Side-chain swaps in a minibinder against 7,8-dihydroneopterin aldolase

The target was bacterial 7,8-dihydroneopterin aldolase.

Target sequence: MSDVIEIRGLRVSAIVGVLPEERDREQPLVIDLDLERPFGASATSDDVASTTNYAVVLALVESIVIEGRFQLLETLAHRAARAVLDFDHDIVWVRLRAHKVRPPVPQDVATLGVSCTLHRDT

Starting binder sequence: QRIEDALRRFSPAQLDELIAATERALAEDKSDGKVRLRAPGSGVAAVDNFVMFFFPSEDGDEDAPRDVIVAADRDGLRRLLALAREYRRRQ

The two are predicted to dock like this:
């Protein structure tokens, strides 16, 4: 049985990328996150403590993305996903997707992003 | 990593900074908070209601101070404050 928590559309304005214009100006990013963990007691007890933990996860991801000023989206995604996995030891795996809303490339692409999946014990 | 192992690497001045920043965050009327400081360490240290993340330093020296963030709810901030005070007293 697999219980998955889905977070979609976390919008963050941050410095990320290697281009000079990217180093000088924040750009909009969208972060999606999937976590497999048992719902457990919170599903049966209606305990608000579980909701508080999700707020910490969102704050953690947002802080890492903003404070990291990463050059590579791959690094951003891996570091944020690792932090989430290490935060809650009941998480079996985490998938984090990060993409630039307006990629600074000459081609006409809708988005440019990466996806990082980490399993416990990696 | 265990949070205790991370806090053992903090100097008295860094523990004082952590205590002061956590007290300021608790004084704010918010459901969660963030604490920022510079301290040595690497990776992530976590307990139930807070997470401490160490950003890599430019030169890669794990003993050099680097940017650190803590994300927590109010119970996590109280627990962090108690731990930081305990470790400060040990020094």
């Amino acid at each position: 049985m697999s219980d998955v928590i889905e977070i979609r559309g976390l919008r963050v304005s941050a410095i990320v990328g290697v281009l000079p214009e990217e180093r000088d100006r924040e750009q909009p990013l969208v972060i999606d996150l999937d976590l497999e963990r048992p719902f457990g007691a919170s599903a049966t007890s209606d305990d608000v403590a579980s909701t508080t933990n999700y707020a910490v996860v969102l704050a953690l991801v947002e802080s890492i993305v903003i404070e990291g000023r990463f050059q590579l989206l791959e690094t951003l995604a891996h570091r944020a996903a690792r932090a989430v996995l290490d935060f809650d030891h009941d998480i079996v795996w985490v998938r984090l997707r990060a993409h630039k809303v307006r990629p600074p490339v000459p081609q006409d692409v809708a988005t440019l992003g990466v996806s990082c999946t980490l399993h416990r014990d990696t | 990593q265990r949070i205790e192992d991370a806090l053992r690497r903090f100097s008295p001045a860094q523990l004082d900074e952590l205590i002061a920043a956590t007290e300021r965050a608790l004084a704010e009327d918010k459901s969660d908070g963030k604490v920022r400081l510079r301290a040595p360490g690497s990776g992530v240290a976590a307990v139930d209601n807070f997470v401490m993340f160490f950003f890599p330093s430019e030169d890669g020296d794990e003993d050099a101070p680097r940017d650190v963030i803590v994300a927590a709810d109010r119970d996590g901030l109280r627990r962090l404050l108690a731990l930081a005070r305990e470790y400060r007293r040990r020094q």

All structures and binding outcomes described here were computed, and none was measured.

The first variant carried A72I on the binder's fourth strand, where Ala72 had only grazed the target's Val56. Following this swap, the target was predicted to be bound worse than by the starting design. No reliable bound arrangement emerged, possibly because a branched side chain needed more room than the position offered.

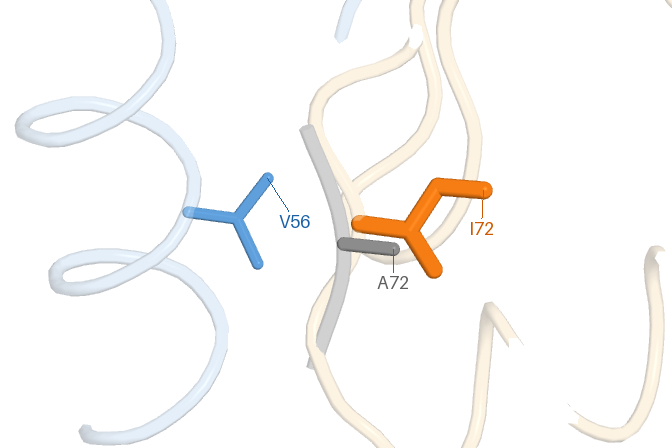
A72I laid onto the earlier pose, with the old side chain in gray, the new one in orange and target Val56 in blue. Each close-up shows one of several predicted models, with close polar atoms joined by dashes; the description keeps to bonds found in a majority of the models.

N49M replaced a binder loop asparagine that lightly touched the target's Asn53 and Val56. This variant lost predicted affinity relative to the starting design. Its placement on the target was uncertain, but the loop may have been better served by a short polar amide than by a long nonpolar chain.

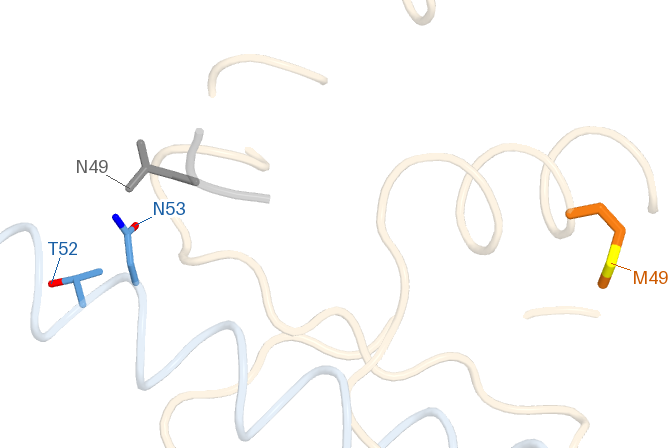
N49M laid onto the earlier pose, beside target Thr52 and Asn53.

F55N and D73N came together. The binder's loop residue Phe55 had rested against target Ile64, Glu67 and Gly68, and its fourth-strand Asp73 against target Val56. The computed verdict on the pair was reduced binding, with no dependable pose. Loss of the aromatic surface was a plausible cause, although neither swap was tried alone.

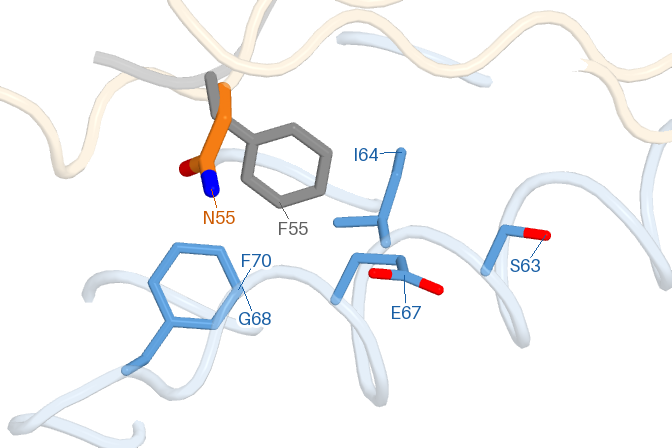
F55N laid onto the earlier pose, near target Ile64, Glu67 and Gly68.

F53Y added a hydroxyl to a ring on the binder's third strand that lay against the target's Ile64. The effect on predicted binding was strongly positive, and this variant became the best design so far. Tyr53 kept the contact with Ile64 and also reached target Ala83, which the binder's Val44 ceased to touch. Elsewhere, binder Asp32 came near the like-charged target Glu62. Tyrosine probably spanned the space between two helical stretches of the target more fully than phenylalanine had.

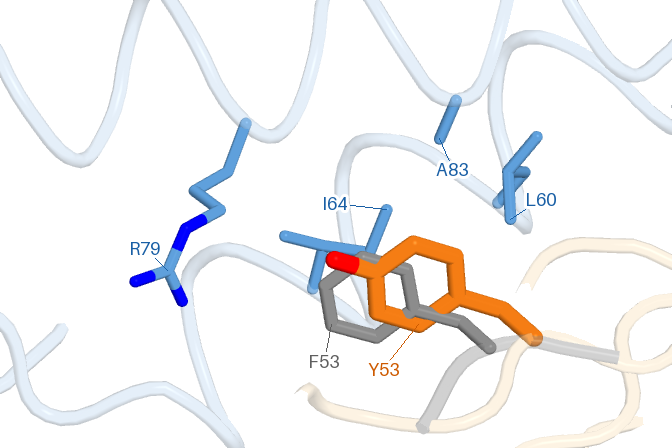
F53Y among target Leu60, Ile64, Arg79 and Ala83.

With F53Y carried forward, the next variant combined R36M and Y53R. Arg36, on the binder's first strand, had formed a salt bridge with target Glu67, while Tyr53 had touched target Ile64 and Ala83. Following these swaps, the target was expected to be bound far worse than by the best design so far. The complex could not be modelled with confidence. Removing a charge pair and bringing a charge onto a nonpolar patch could both have contributed.

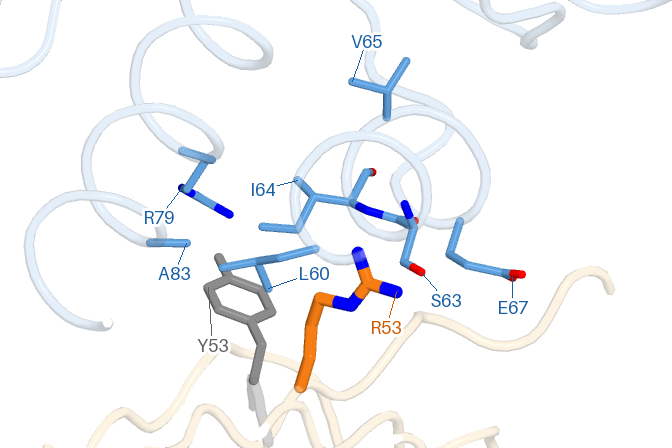
Y53R with surrounding target residues, including Leu60, Ile64, Arg79 and Ala83.

R36Y changed only the binder's Arg36, which both leaned on target Glu67 and paired with its charge. The variant lost affinity in the prediction. Tyr36 still lay against Glu67 but could form no salt bridge, suggesting that the positive charge supplied something that contact alone did not.

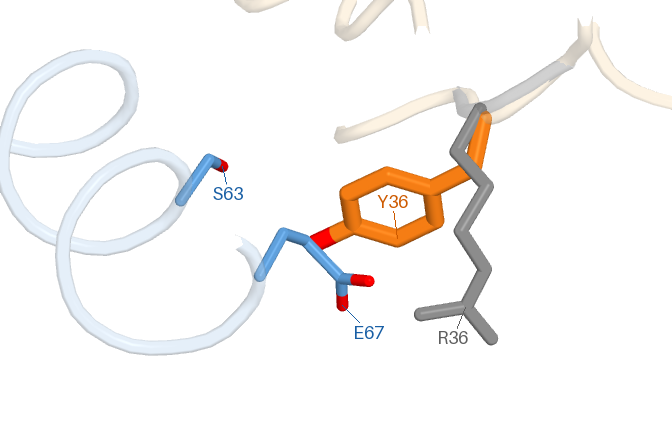
R36Y beside target Ser63 and Glu67.

D48L altered a binder loop aspartate in marginal contact with target Asn53, Val56 and Phe87. The modelled verdict was greatly reduced binding, and no trustworthy pose was found. Such faint contacts did not explain so large a loss; the aspartate may instead have helped to shape the binder's own loop.

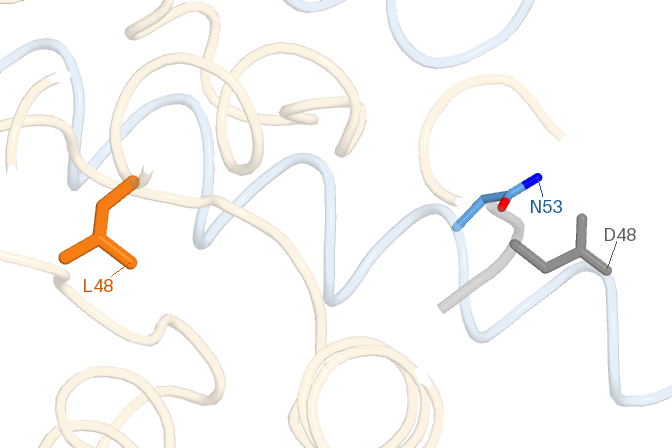
D48L laid onto the earlier pose, near target Asn53.

R36E reversed the charge of the binder residue that had paired with target Glu67. The predicted effect on binding was negative. Glu36 now placed one carboxylate near another, binder Lys34 lost contact with target Ala59, and binder Val44 regained target Ala83. Together with the tyrosine result, this pointed to a preference for a positive charge opposite Glu67.

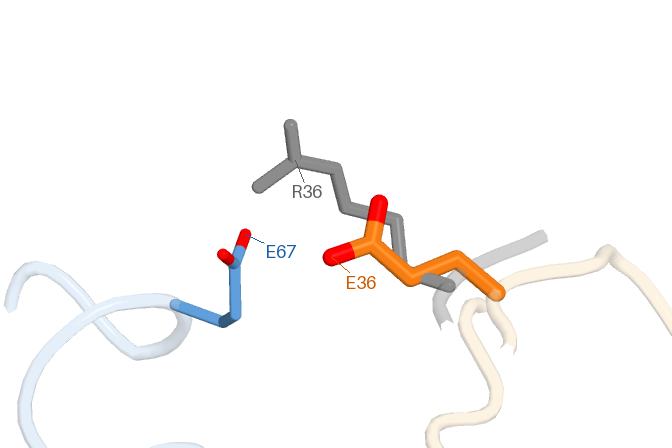
R36E opposite target Glu67.

Y53V put a small branched side chain in place of the binder ring that touched target Ile64 and Ala83. Following the swap, the target was predicted to be bound much more weakly, and the binder's position was unresolved. Valine, though nonpolar, was probably too short to cover the same surface.

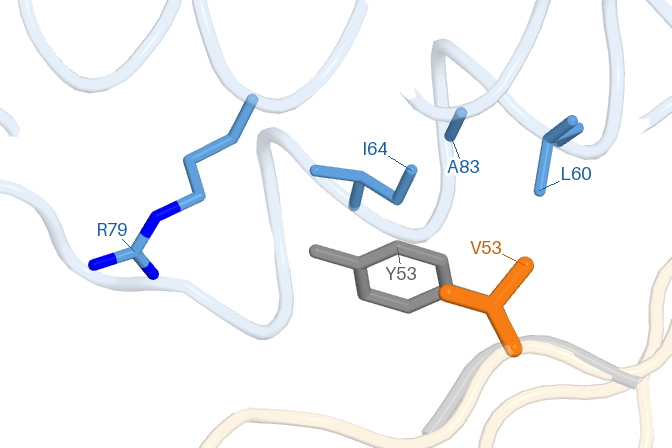
Y53V laid onto the earlier pose, with target Leu60, Ile64, Arg79 and Ala83.

K34L lay on the binder's first strand. In the best design so far, Lys34 touched target Ala59 and Glu62 and formed a salt bridge with the latter. The variant suffered a large loss of computed affinity. Leu34 retained only Ala59, and the binder shifted. Among other changes, its Arg36 gained a hydrogen bond to target Ser63 but stopped leaning on Glu67, and its Ala46 left target Phe87. The loss may have reflected this rearrangement as much as the missing salt bridge.

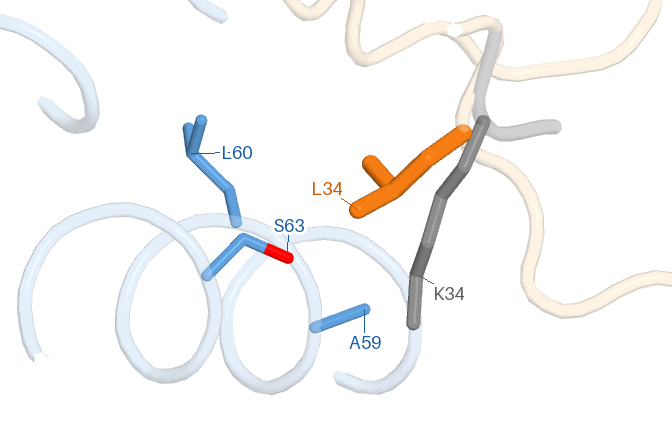
K34L with the old binder laid onto the new pose, near target Ala59, Leu60 and Ser63.

D48Y returned to the binder aspartate that skimmed target Asn53, Val56 and Phe87. The verdict was a steep fall in predicted binding, without a reliable pose. An aliphatic and an aromatic replacement had now fared alike, consistent with a loop that depended on the small size or the charge of aspartate.

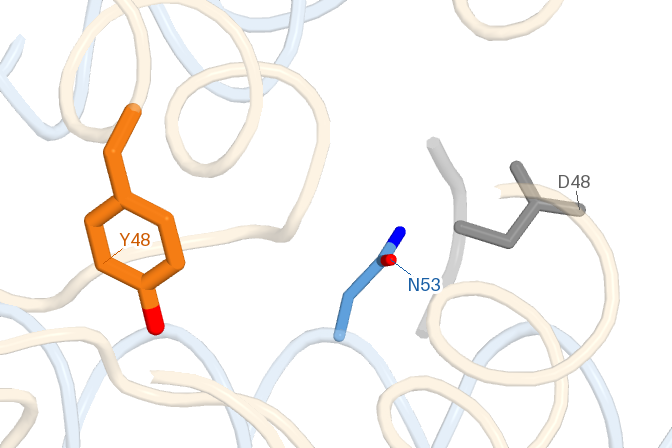
D48Y laid onto the earlier pose, near target Asn53.

A46M and Y53W enlarged two binder residues at once. Ala46, on the second strand, had met target Phe87, and Tyr53 had met target Ile64 and Ala83. Their joint effect on modelled binding was strongly negative. New contacts could not be assigned with confidence. Crowding was a reasonable explanation, but it could not be pinned on either swap.

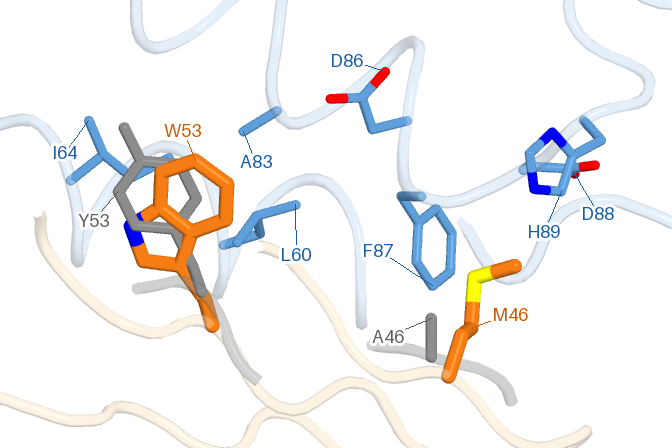
Y53W and A46M near target Leu60, Ile64, Ala83, Asp86 and Phe87.

A72E introduced a charge where the binder's Ala72 just reached target Val56. Following this swap, the target was expected to be bound far less well, and no convincing pose emerged. Since isoleucine had also been unfavorable, the simplest inference was that the position suited a small residue, with charge perhaps adding to the cost.

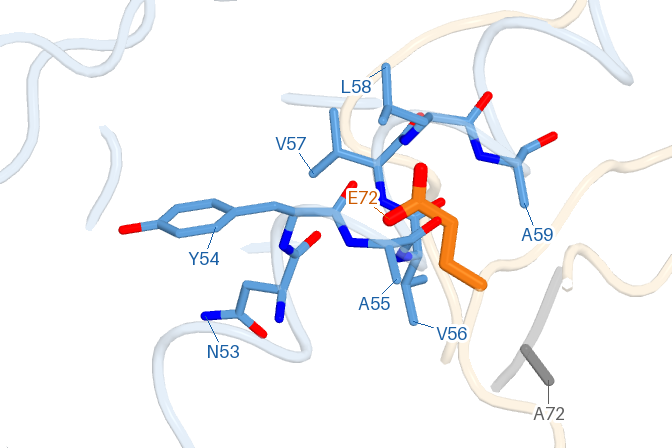
A72E laid onto the earlier pose, alongside target residues Asn53 through Ala59.

D32V and K34V removed two charges from the binder's first strand. Asp32 had sat near the negative target Glu62, while Lys34 had paired with that glutamate and touched target Ala59. The variant gained predicted affinity and became the best design so far, so both swaps were kept. Val32 settled against target Ala55 and Val56, Val34 only brushed target Ala59 and Ser63, and binder Phe55 picked up target Ile64. Trading a repulsion for nonpolar contact may have helped, although neither swap was isolated. The salt bridge to Glu62 appeared dispensable in this setting.

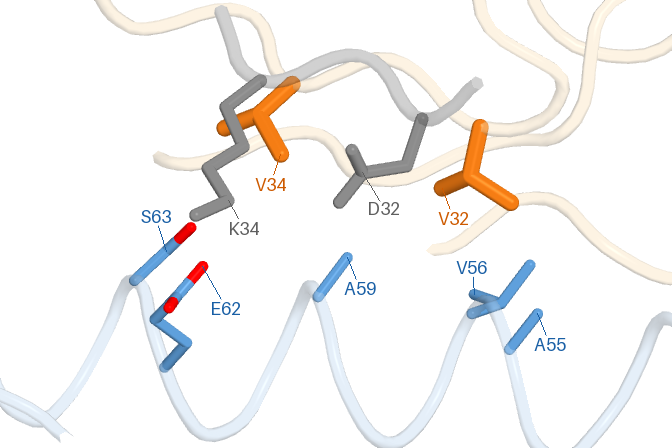
K34V and D32V with target Ala55, Val56, Ala59, Glu62 and Ser63.

V44Y placed a ring on the binder's second strand, where Val44 had rested on target Asp86. The computed verdict was sharply reduced binding. Tyr44 formed a hydrogen bond to the backbone of target Arg79 and touched Arg82 and Ala83. However, the binder's Ala46, Tyr53 and Ile69 lost their respective contacts with target Phe87, Ala83 and Glu67. The larger residue apparently made its own contacts at the expense of the wider fit.

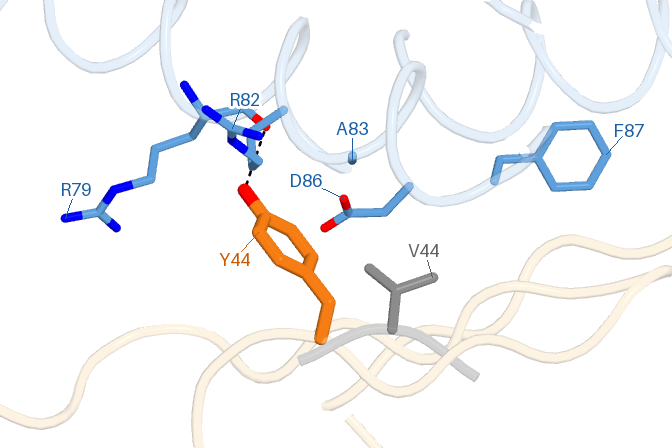
V44Y beside target Arg79, Arg82, Ala83, Asp86 and Phe87.

F50V shortened a residue on the binder's third strand that had made only glancing contact with target Phe87. The effect on predicted binding was positive, and the swap joined the best design so far. Val50 touched Phe87 just as faintly, while binder Val44 recovered target Ala83. Contacts at position 50 did not explain the gain, though removing the ring may have let nearby residues settle.

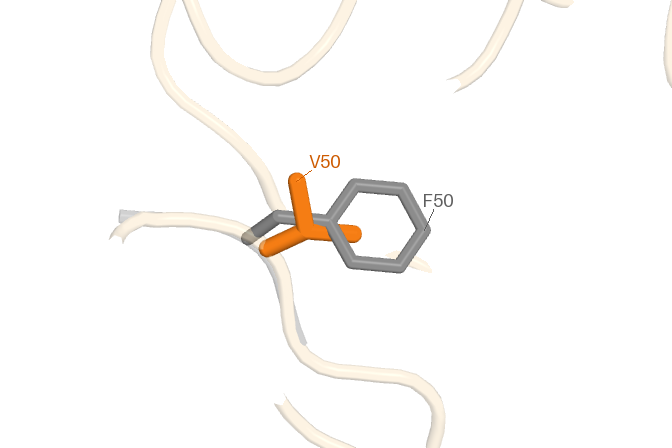
F50V, with no target residue close enough to be drawn.

V47D changed a valine on the binder's second strand that had no consistent contact with the target. Following the swap, the target was predicted to be bound about as well as by the best design so far, and the change was not kept. Asp47 scarcely reached target Phe87, so its charge probably lay too far outside the interface to matter.

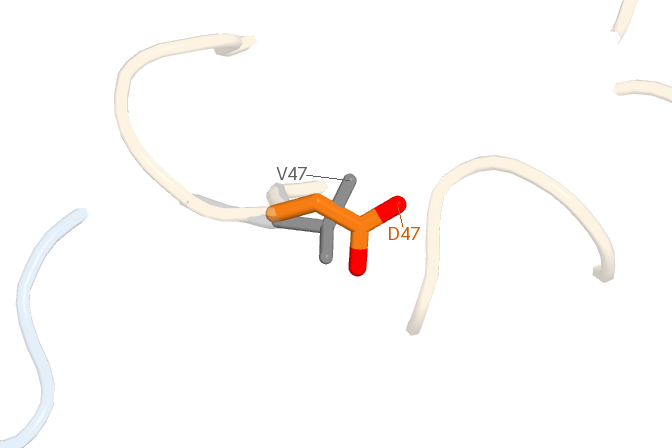
V47D, with no target residue near enough to be shown.

R36N and Y53D replaced the binder arginine that paired with target Glu67 and the binder tyrosine that covered target Ile64 and Ala83. The variant lost a great deal of modelled affinity. Asn36 hardly reached Glu67, whereas Asp53 formed a salt bridge with target Arg79. Binder Asp73 gained target Thr52, but binder Val44, Pro56 and Ala71 parted from target Ala83, Arg79 and Leu60, respectively. The new charge pair seemingly could not repay these losses, and the share of each swap remained unknown.

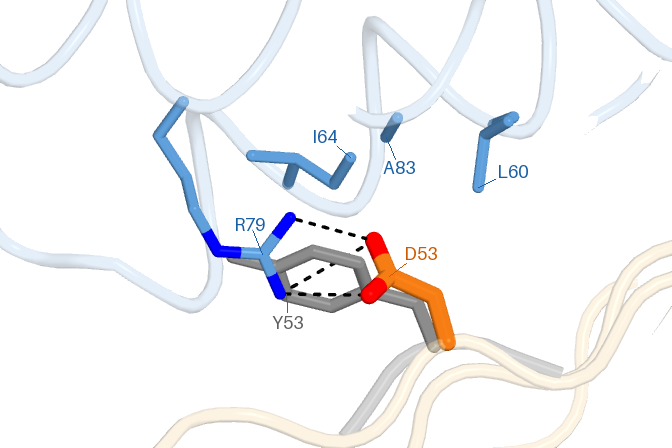
Y53D among target Leu60, Ile64, Arg79 and Ala83.

The best design overall carried D32V, K34V, F50V and F53Y, and it was predicted to bind far better than the starting design, with a confidently modelled interface.

Final binder sequence: QRIEDALRRFSPAQLDELIAATERALAEDKSVGVVRLRAPGSGVAAVDNVVMYFFPSEDGDEDAPRDVIVAADRDGLRRLLALAREYRRRQ

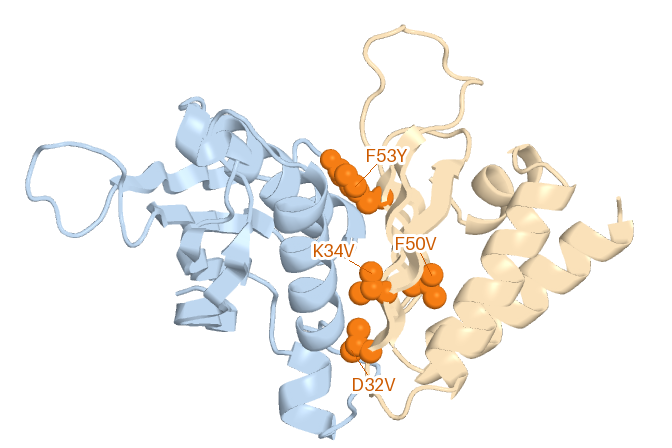
The whole final complex, with the target in pale blue, the binder in pale orange and the side chains that differ from the start as orange spheres.

Taken together, the predictions favored a largely nonpolar face of binder strands laid across the target's helices. At binder position 53 they preferred tyrosine, reaching both target Ile64 and Ala83. Compact side chains surrounded it: the binder's Val44 on target Ala83 and Asp86, its Ala46 on Phe87, its Val51 on Leu60 and Phe87, its Ile69 on Ser63, Ile64 and Glu67, and its Ala71 on Ala59 and Leu60. From a binder loop, Phe55 covered target Glu67 and Gly68, and Pro56 met target Arg79.

Around this face, the predictions favored arginine at binder position 36 to pair with target Glu67, valines together at 32 and 34, and valine over phenylalanine at 50. They also favored keeping the binder's short polar Asp48 and Asn49; the latter, like binder Asp73, formed a hydrogen bond with target Asn53 in the final model. They disfavored larger residues at binder positions 44, 48 and 72, leucine alone at 34, loss of the positive charge at 36, and replacement of the tyrosine at 53.